# Design review: an antibody Fv against Leptonema illini Prp

The target was the ribosomal processing cysteine protease Prp from Leptonema illini.

Target sequence: MIEISLRSDSEGRLTELQATGHAGLAVKGNDILCAAVSALLENLAAGLSEVVKAAEVRRDGDELRILIRPEAATELLCGTTLLTLKRLQSQHPDRIRITIQPELS

Starting Fv, with the heavy chain (HC) and light chain (LC) each numbered sequentially: VH: EVQLVESGGGLVQPGGSLRLSCAASGFTFSSSILHWVRQAPGKGLEWVASIDTKDGDTYYADSVKGRFTISADTSKNTAYLQMNSLRAEDTAVYYCARETRLPGFFPYVYYWGQGTLVTVSS VL: DIQMTQSPSSLSASVGDRVTITCRASQSDSDDFAWYQQKPGKAPKLLIYSATILISGVPSRFSGSRSGTDFTLTISSLQPEDFATYYCQQTSGGRLTFGQGTKVEIK

A model of the two together, with the target as the first chain:
């Protein structure tokens, strides 16, 4: 099970992405879905932290966590990635779980 | 924290008028989408009206079009529902709710007020 | 204008039962669809957004799915706190459309 947990601020902008179970060790498996999800997440992490320079990336075991300082560029990168992840989830509902925590009232 | 607080409900006679307020805080009101949703006693949820505060665009359910007016005052962070020509079937709890969007274009309505009761009765 | 047909209107179930609630939209080409839980005297609580995305803190026994214009809420093993009324909702053109509701009662 690939688990993707999202947090958003009061404006609906993404402030955190946490992912587990997506570690695509290509050497160990022919799991095309894990590889696709890992590539999307690594691309997002690099785009946010190294190109936009508005995120901190933390890795611990098979857990990826991206802490995001939201701005127009981060929202654009997150939007394209989340759209694609949602489409993969729709094709593989037994393999991908997505949760969202909006800012509490 | 996002908060929505409705007020202005009460007892009113058929044909009367009432204005509901939704005081908002904890988000950028001037670029928000707000909804009024009502629930008659023992009945389901019914969408009433929406406003996009950025563009001023408004939308109404057919059951209230021409009688109700949604508006917003961005200087007071408050949305309003002006209800005219009230009927017994308008009796309901009226909720203010805020629509938000996660990046990727899927809106959601997560934030709701506590509701305000409008009773239309002789 | 979207028409929503939610079924069933009510059901009786025991703790541990698998519960399925369905909404059929008259049209939809997106996952702009939500499920709400409502208990008496309280505002609706969003459970599932974008047809399948779970709100954090909602138990994993809740899930949403889509097949064409049919949208389904499933509770895999009903718990005592799940006895409530459930609504589906779709957004189109600045409008919201709610299903009629499904009251889940203890058997």
């Amino acid at each position: 099970m690939i688990e993707i947990s999202l947090r958003s601020d009061s404006e609906g902008r993404l402030t955190e992405l946490q992912a587990t179970g997506h570690a695509g060790l290509a050497v160990k498996g022919n799991d095309i879905l894990c590889a696709a999800v890992s590539a999307l997440l690594e691309n997002l992490a690099a785009g946010l932290s190294e190109v936009v320079k508005a995120a901190e990336v933390r890795r611990d075991g098979d857990e990826l966590r991206i802490l995001i300082r939201p701005e127009a560029a981060t929202e654009l990168l997150c939007g394209t990635t989340l759209l694609t992840l949602k489409r993969l989830q729709s094709q593989h509902p037994d393999r991908i779980r997505i949760t969202i925590q909006p800012e509490l009232s | 924290e996002v908060q929505l607080v409705e007020s202005g409900g009460g007892l009113v006679q058929p044909g009367g008028s009432l204005r509901l307020s939704c005081a908002a805080s904890g988000f950028t009101f001037s670029s928000s989408i707000l909804h009024w949703v009502r629930q008659a006693p023992g009945k389901g949820l019914e969408w009433v009206a929406s406003i996009d505060t950025k563009d001023g665009d408004t939308y109404y359910a057919d059951s209230v079009k021409g009688r109700f007016t949604i508006s917003a005052d961005t200087s007071k962070n408050t949305a309003y529902l002006q209800m005219n020509s009230l009927r017994a079937e308008d009796t309901a709890v009226y909720y203010c709710a805020r629509e938000t969007r996660l990046p990727g274009f899927f809106p959601y309505v997560y934030y709701w007020g506590q509701g305000t009761l409008v009773t239309v009765s002789s | 204008d979207i028409q929503m047909t939610q079924s069933p209107s009510s059901l009786s179930a025991s703790v541990g039962d698998r519960v399925t609630i369905t909404c059929r939209a008259s049209q939809s080409d997106s996952d702009d669809f939500a499920w709400y839980q409502q208990k008496p005297g309280k505002a609706p609580k969003l459970l599932i957004y974008s047809a399948t995305i779970l709100i954090s803190g909602v138990p994993s026994r809740f899930s949403g799915s889509r097949s064409g214009t049919d949208f389904t809420l499933t509770i895999s093993s009903l718990q005592p706190e799940d006895f409530a009324t459930y609504y589906c909702q779709q957004t189109s053109g600045g409008r919201l459309t709610f299903g009629q509701g499904t009251k889940v009662e203890i058997k």

Every structure and binding outcome here came from computational prediction, and none was measured.

## The target's C-terminal strand and tail

The first design carried HC Y110D, in CDR-H3, and predicted binding went down sharply. HC Tyr110 had rested against target Pro102, whereas the aspartate found no lasting partner. An aromatic ring suits the nonpolar face of proline, and a short, charged side chain was probably a poor substitute. The hydrogen bond from HC Tyr108 to target Ser8 also disappeared. The starting Fv remained the current lead.

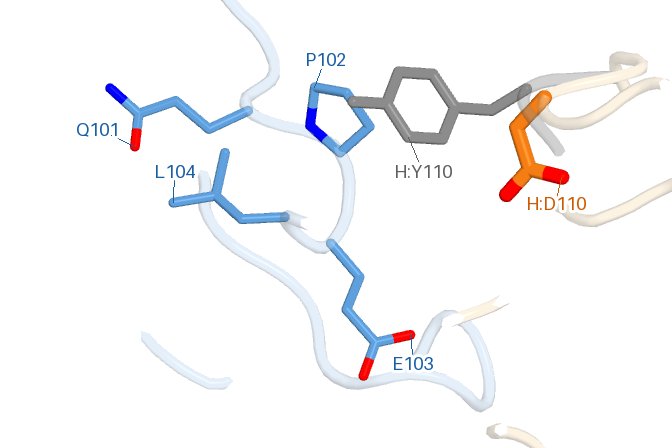
HC Y110D near target Pro102 and Glu103, with the old side chain gray, the new one orange and target residues blue. In every panel, a dashed line is a polar contact in that particular model; only those that persist from model to model count as bonds in the text.

At the next position, HC Y111D greatly reduced predicted binding. The tyrosine had lain against target Glu103 and hydrogen-bonded to its backbone. Aspartate kept neither interaction, perhaps because it was too short and brought a negative charge toward an acidic residue. HC Val2 and Gly26 also lost their hold on target Ser10.

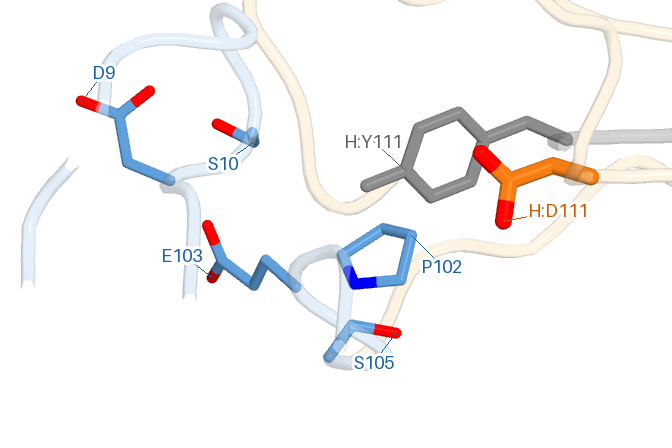
HC Y111D beside target Ser10, Glu103 and Ser105.

With LC S56Y in CDR-L2, the binder was predicted to bind much as before, and the edit was not kept. Serine and tyrosine both made a backbone hydrogen bond with target Ile100 and lay against target Gln101. Main-chain pairing along a strand edge can accommodate different side chains, which may explain the tolerance.

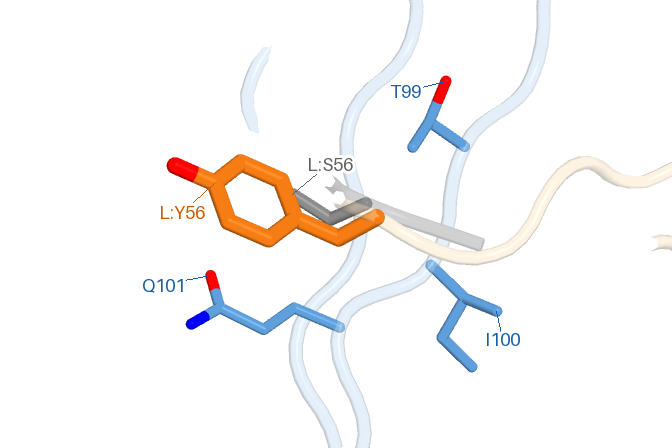
LC S56Y alongside target Thr99, Ile100 and Gln101.

The next design combined HC L102H, LC I53Y and LC S56T, and predicted binding fell steeply. In the current lead, HC Leu102 touched target Ile100, LC Ile53 sat against target Lys86, Ile98 and Thr99, and LC Ser56 paired with the strand. The edited Fv could not be placed reliably on the target, so no new contacts were available to explain the loss or single out an edit.

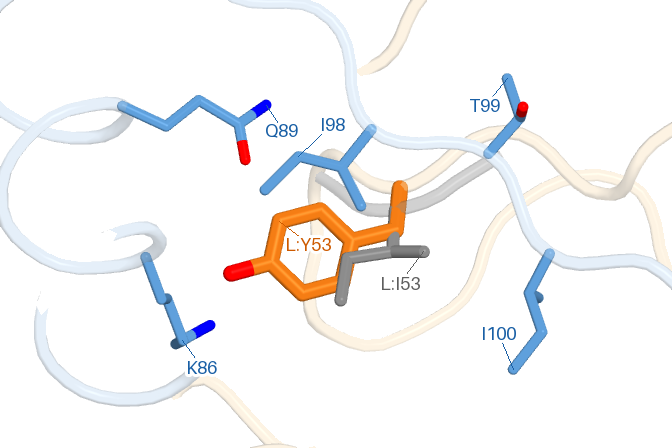
LC I53Y with target Lys86, Ile98 and Thr99.

## The CDR-H3 tip and the target helix

In this binder, HC P103G left predicted binding about the same and was not adopted. The proline had nestled against target Leu14, Glu75, Cys78 and Leu82, while glycine only grazed that area. New contacts elsewhere may have compensated, including HC Phe105 with target Gly79 and HC Thr100 with target Gly12.

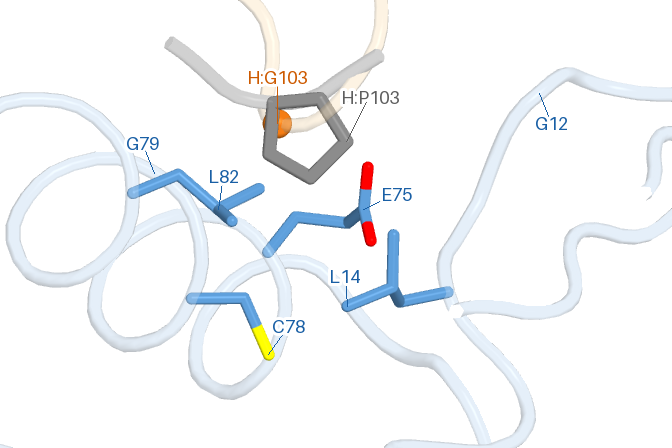
HC P103G facing target Leu14, Glu75, Cys78 and Leu82.

Given HC F106A, the binder was predicted to bind more readily, and this design became the current lead. HC Phe106 had covered target Leu83 and Lys86, and alanine made no stable contact. However, HC Phe105 now reached target Leu6 and Leu82, and HC Pro103 met target Gly79. Removing one ring plausibly let its neighbor settle onto the hydrophobic surface, despite the loss of the hydrogen bond between HC Tyr108 and target Ser8.

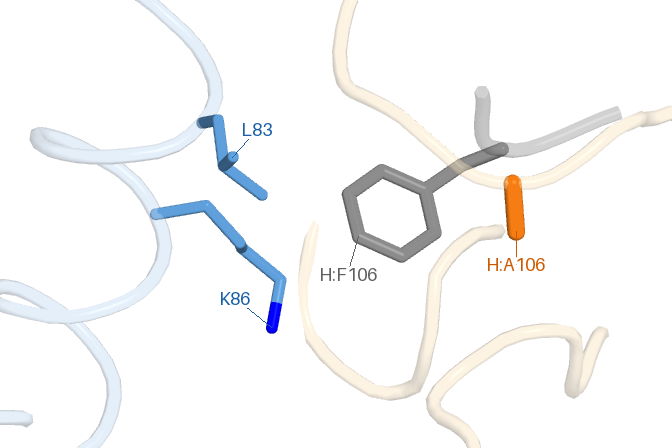
HC F106A beside target Leu83 and Lys86.

For HC F27L, P103L and G104Y together, modelled binding went down. HC Leu103 added target Cys78 to the proline's contacts, and HC Tyr104 spread over target Leu76, Gly79 and Leu83, where glycine had hardly reached. HC position 27, in CDR-H1, stayed peripheral. Meanwhile HC Phe105 lost target Leu6, HC Val2 lost target Ser10 and HC Tyr111 lost target Ser105. Those losses may have outweighed the extra helix coverage, though no edit was isolated.

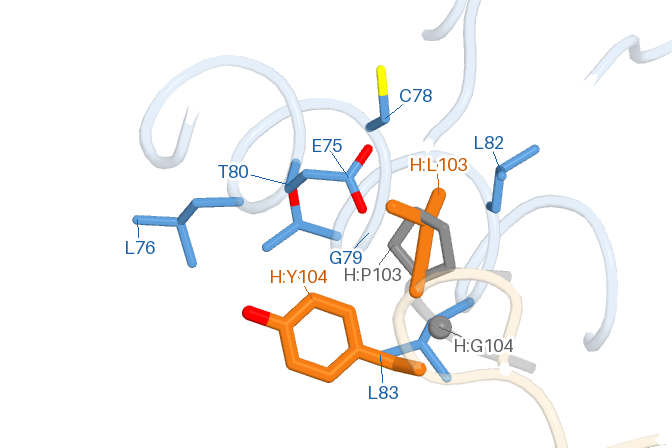
HC P103L and G104Y against target Leu76, Cys78, Gly79 and Leu83.

The combination of HC G26Q, HC F105W and LC S50N reduced predicted binding. Tryptophan kept the phenylalanine's contacts, added target Ile98 and hydrogen-bonded to the backbone of target Leu82. Yet HC Gln26 lacked the glycine's backbone bond to target Ser10, LC Asn50 lacked the serine's to target Lys86, and HC Thr28 stopped bonding to target Glu11. The added burial apparently did not repay these polar losses.

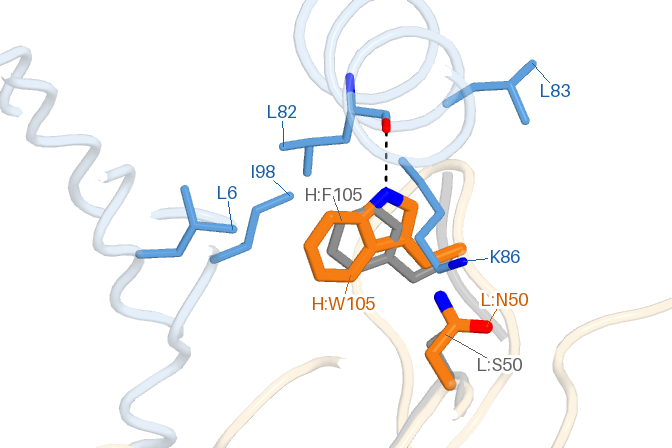
HC F105W and LC S50N among target Leu6, Leu82, Lys86 and Ile98.

## The tail, the Ser10 loop and the adjoining helix

Carrying HC Y110L, HC Y111F and LC T52S, the binder was predicted to bind far less readily. HC Leu110 still touched target Pro102, and LC Ser52 still hydrogen-bonded to target Gln89. HC Phe111 lost the bond to the backbone of target Glu103 and shifted onto target Leu104. The missing tyrosine hydroxyl was a reasonable suspect, although the other edits could have contributed.

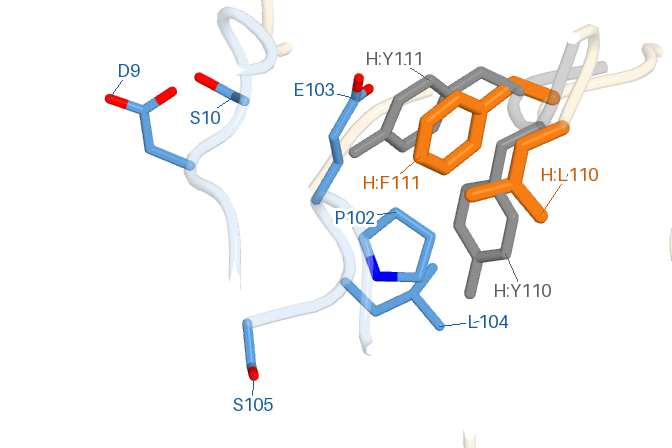
HC Y110L and Y111F near target Pro102, Glu103 and Leu104.

For LC S56Q, predicted binding stayed put, and the serine was retained. Glutamine preserved the backbone pairing with target Ile100 and the contact with target Gln101, but dropped a hydrogen bond to the latter. As with tyrosine here, the main chain seemed to matter more than the side chain.

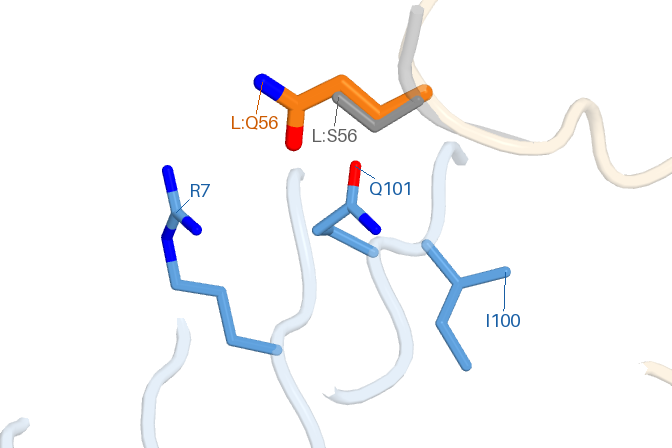
LC S56Q near target Arg7, Ile100 and Gln101.

Together, HC T28I, P103L and A106F boosted predicted binding, and all were carried forward in the current lead. In CDR-H1, HC Ile28 kept the backbone bond to target Glu11 and traded the threonine's other hydrogen bond for packing. HC Leu103 gained a backbone bond with target Gly12 and fitted against target Glu75, Cys78, Gly79 and Leu82. The restored HC Phe106 covered target Leu82, Leu83 and Lys86, while HC Phe105 moved to target Gly79.

HC P103L had also appeared in a weaker design, and removing HC Phe106 had earlier helped. The value of these residues therefore probably depended on their neighbors, and no single edit could take the credit.

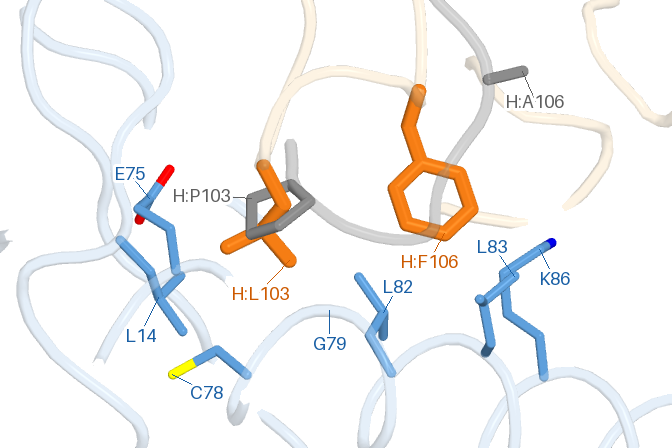
HC P103L and A106F along target Glu75, Cys78, Leu82, Leu83 and Lys86.

With HC T100H in CDR-H3, the binder was expected to bind much less readily. Threonine had only skimmed the target loop, whereas histidine pressed into it and hydrogen-bonded to the backbones of target Asp9, Ser10 and Gly12. At the same time, the salt bridge from HC Arg98 to target Glu11 vanished, as did the backbone bonds from HC Gly26 and Ile28. The larger ring seemed to displace interactions worth more than its own.

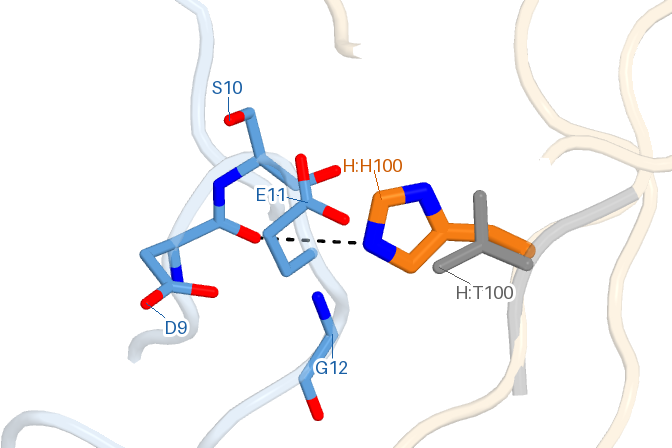
HC T100H at target Asp9, Ser10, Glu11 and Gly12.

After HC R101L, computed binding held roughly steady, and the edit was set aside. Arginine and leucine each only brushed target Glu11 and Gly12, suggesting that the charge here contributed little.

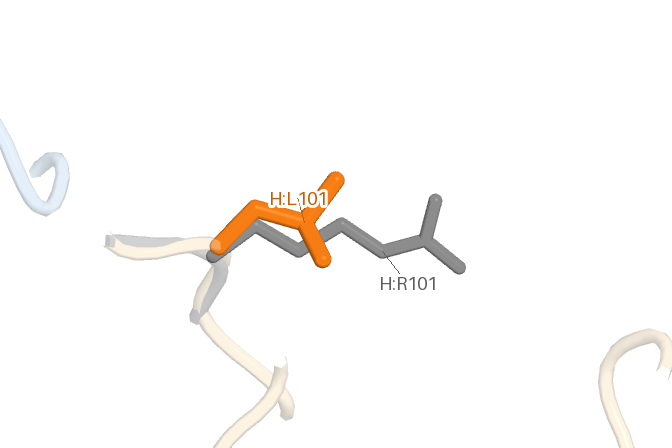
HC R101L, with no target residue close enough to be drawn.

In combination, HC S31R, L103A and Y110H strongly reduced predicted binding. HC Ala103 kept the backbone bond with target Gly12 but gave up the leucine's helix contacts. HC His110 still met target Pro102, and HC Arg31 lost the serine's faint contact with target Glu11. HC Leu102 picked up target Leu14 and Leu82. Lost helix packing was a plausible cause, but glycine at HC position 103 had been tolerated in place of proline, so the other edits may have mattered too.

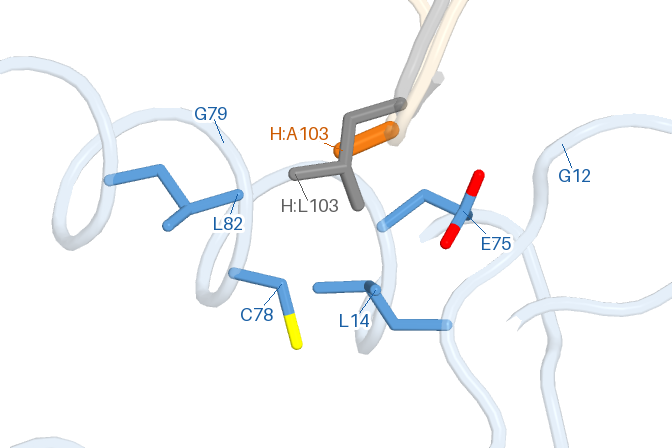
HC L103A facing target Gly12, Glu75, Cys78 and Leu82.

Bearing HC Y111E, the binder was predicted to bind less readily. Glutamate scarcely reached target Glu103, losing the tyrosine's hydrogen bond there and its packing against target Glu103 and Ser105. Taken with the aspartate and phenylalanine designs, this suggested that the site favored both the ring and its hydroxyl.

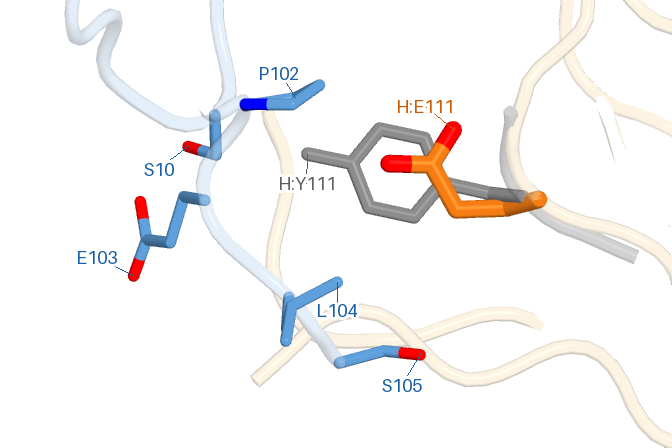
HC Y111E beside target Glu103, Leu104 and Ser105.

## CDR-H3 between the strands and the helix

For HC L102E, predicted binding was about unchanged, and leucine stayed in the current lead. Glutamate maintained the contact with target Ile100 and added a hydrogen bond to target Ser8. That bond may have just offset the cost of partly burying a charge.

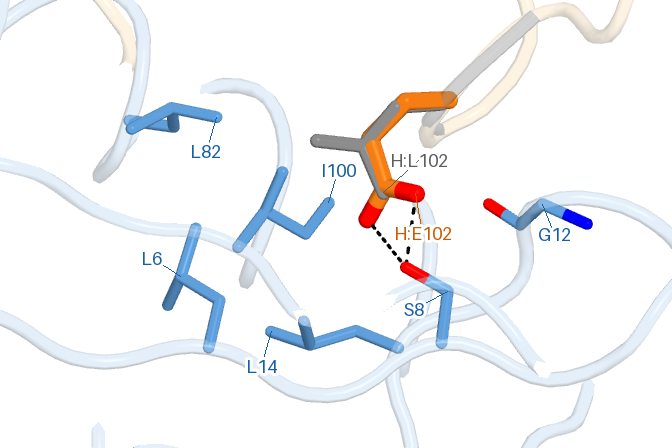
HC L102E among target Ser8, Leu14 and Ile100.

In this binder, HC F105L improved predicted binding and gave the new current lead. Phenylalanine had by now been resting only on target Gly79, while leucine reached both Gly79 and Leu83 of the target. With HC Phe106 in place beside it, the smaller, branched side chain probably fitted the helix surface more closely.

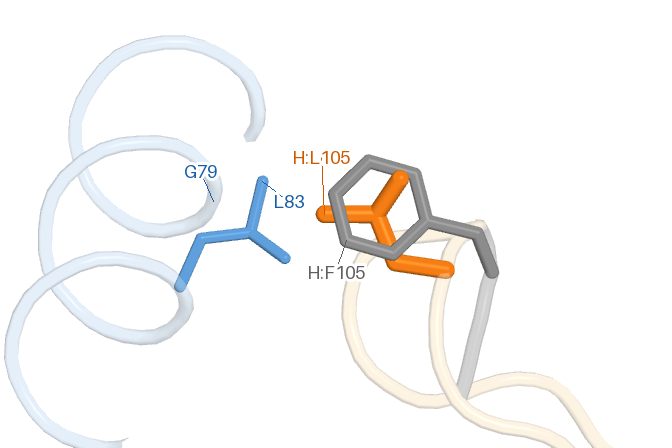
HC F105L against target Gly79 and Leu83.

With HC L103H, HC F106M and LC Y49M, the binder was predicted to bind as before, and the edits were not kept. HC His103 retained the backbone bond with target Gly12 and hydrogen-bonded to target Glu75, but lost target Leu82. HC Met106 held target Leu82 and Lys86 without reaching Leu83. In the framework, LC Met49 touched target Ile100 as tyrosine had. Gains and losses may have balanced.

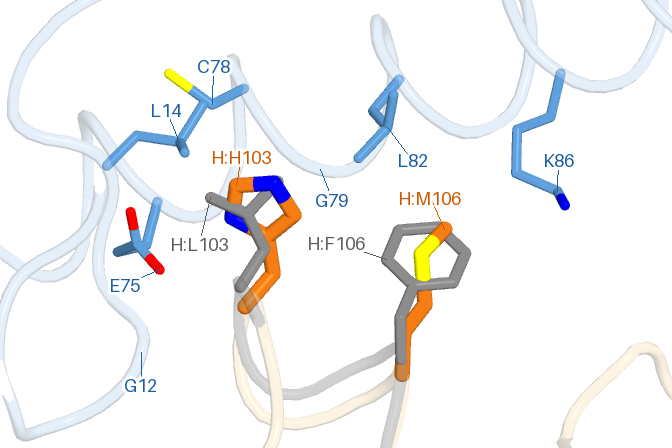
HC L103H and F106M near target Gly12, Glu75, Leu82 and Lys86.

## The interface as a whole

The best design carried HC T28I, P103L and F105L, with HC Phe106 restored and the LC unchanged. Its predicted binding was far better than that of the starting Fv, and its interface was modelled with confidence.

Final sequence: VH: EVQLVESGGGLVQPGGSLRLSCAASGFIFSSSILHWVRQAPGKGLEWVASIDTKDGDTYYADSVKGRFTISADTSKNTAYLQMNSLRAEDTAVYYCARETRLLGLFPYVYYWGQGTLVTVSS VL: DIQMTQSPSSLSASVGDRVTITCRASQSDSDDFAWYQQKPGKAPKLLIYSATILISGVPSRFSGSRSGTDFTLTISSLQPEDFATYYCQQTSGGRLTFGQGTKVEIK

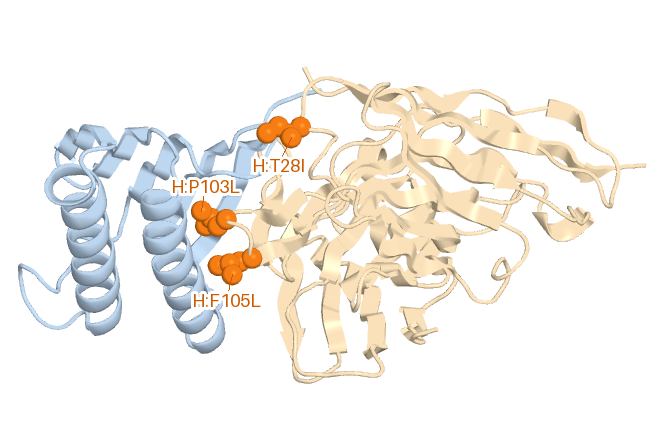
The final complex, with the target pale blue, the binder pale orange and side chains that differ from the start as orange spheres.

Against the target helix from Glu75 to Lys86, the predictions favored a hydrophobic CDR-H3 tip, with HC Leu103, Leu105 and Phe106 as the best combination found. These positions appeared to act together, and a design with HC His103 and Met106 fared about as well. Along the target's Pro102 and Glu103, they favored tyrosine at HC 110 and 111, since every design that replaced either did worse.

The favored designs also preserved the polar anchors. HC Arg98 formed a salt bridge with target Glu11, and the backbones of HC positions 26 and 28 held the same loop. The backbones of LC Leu54 and Ser56 paired with the strand at target Ile98 and Ile100, while acidic LC Asp31 and the small hydroxyl residues LC Ser50 and Thr52 engaged target Lys86. LC 56, HC 101 and HC 102 tolerated the single edits tried, without a gain.

The predictions argued against acidic residues at HC 110 or 111 and against a bulky histidine at HC 100. More broadly, they disfavored designs in which larger side chains gained contacts while the hydrogen bonds to target Ser10 and Glu11 were lost.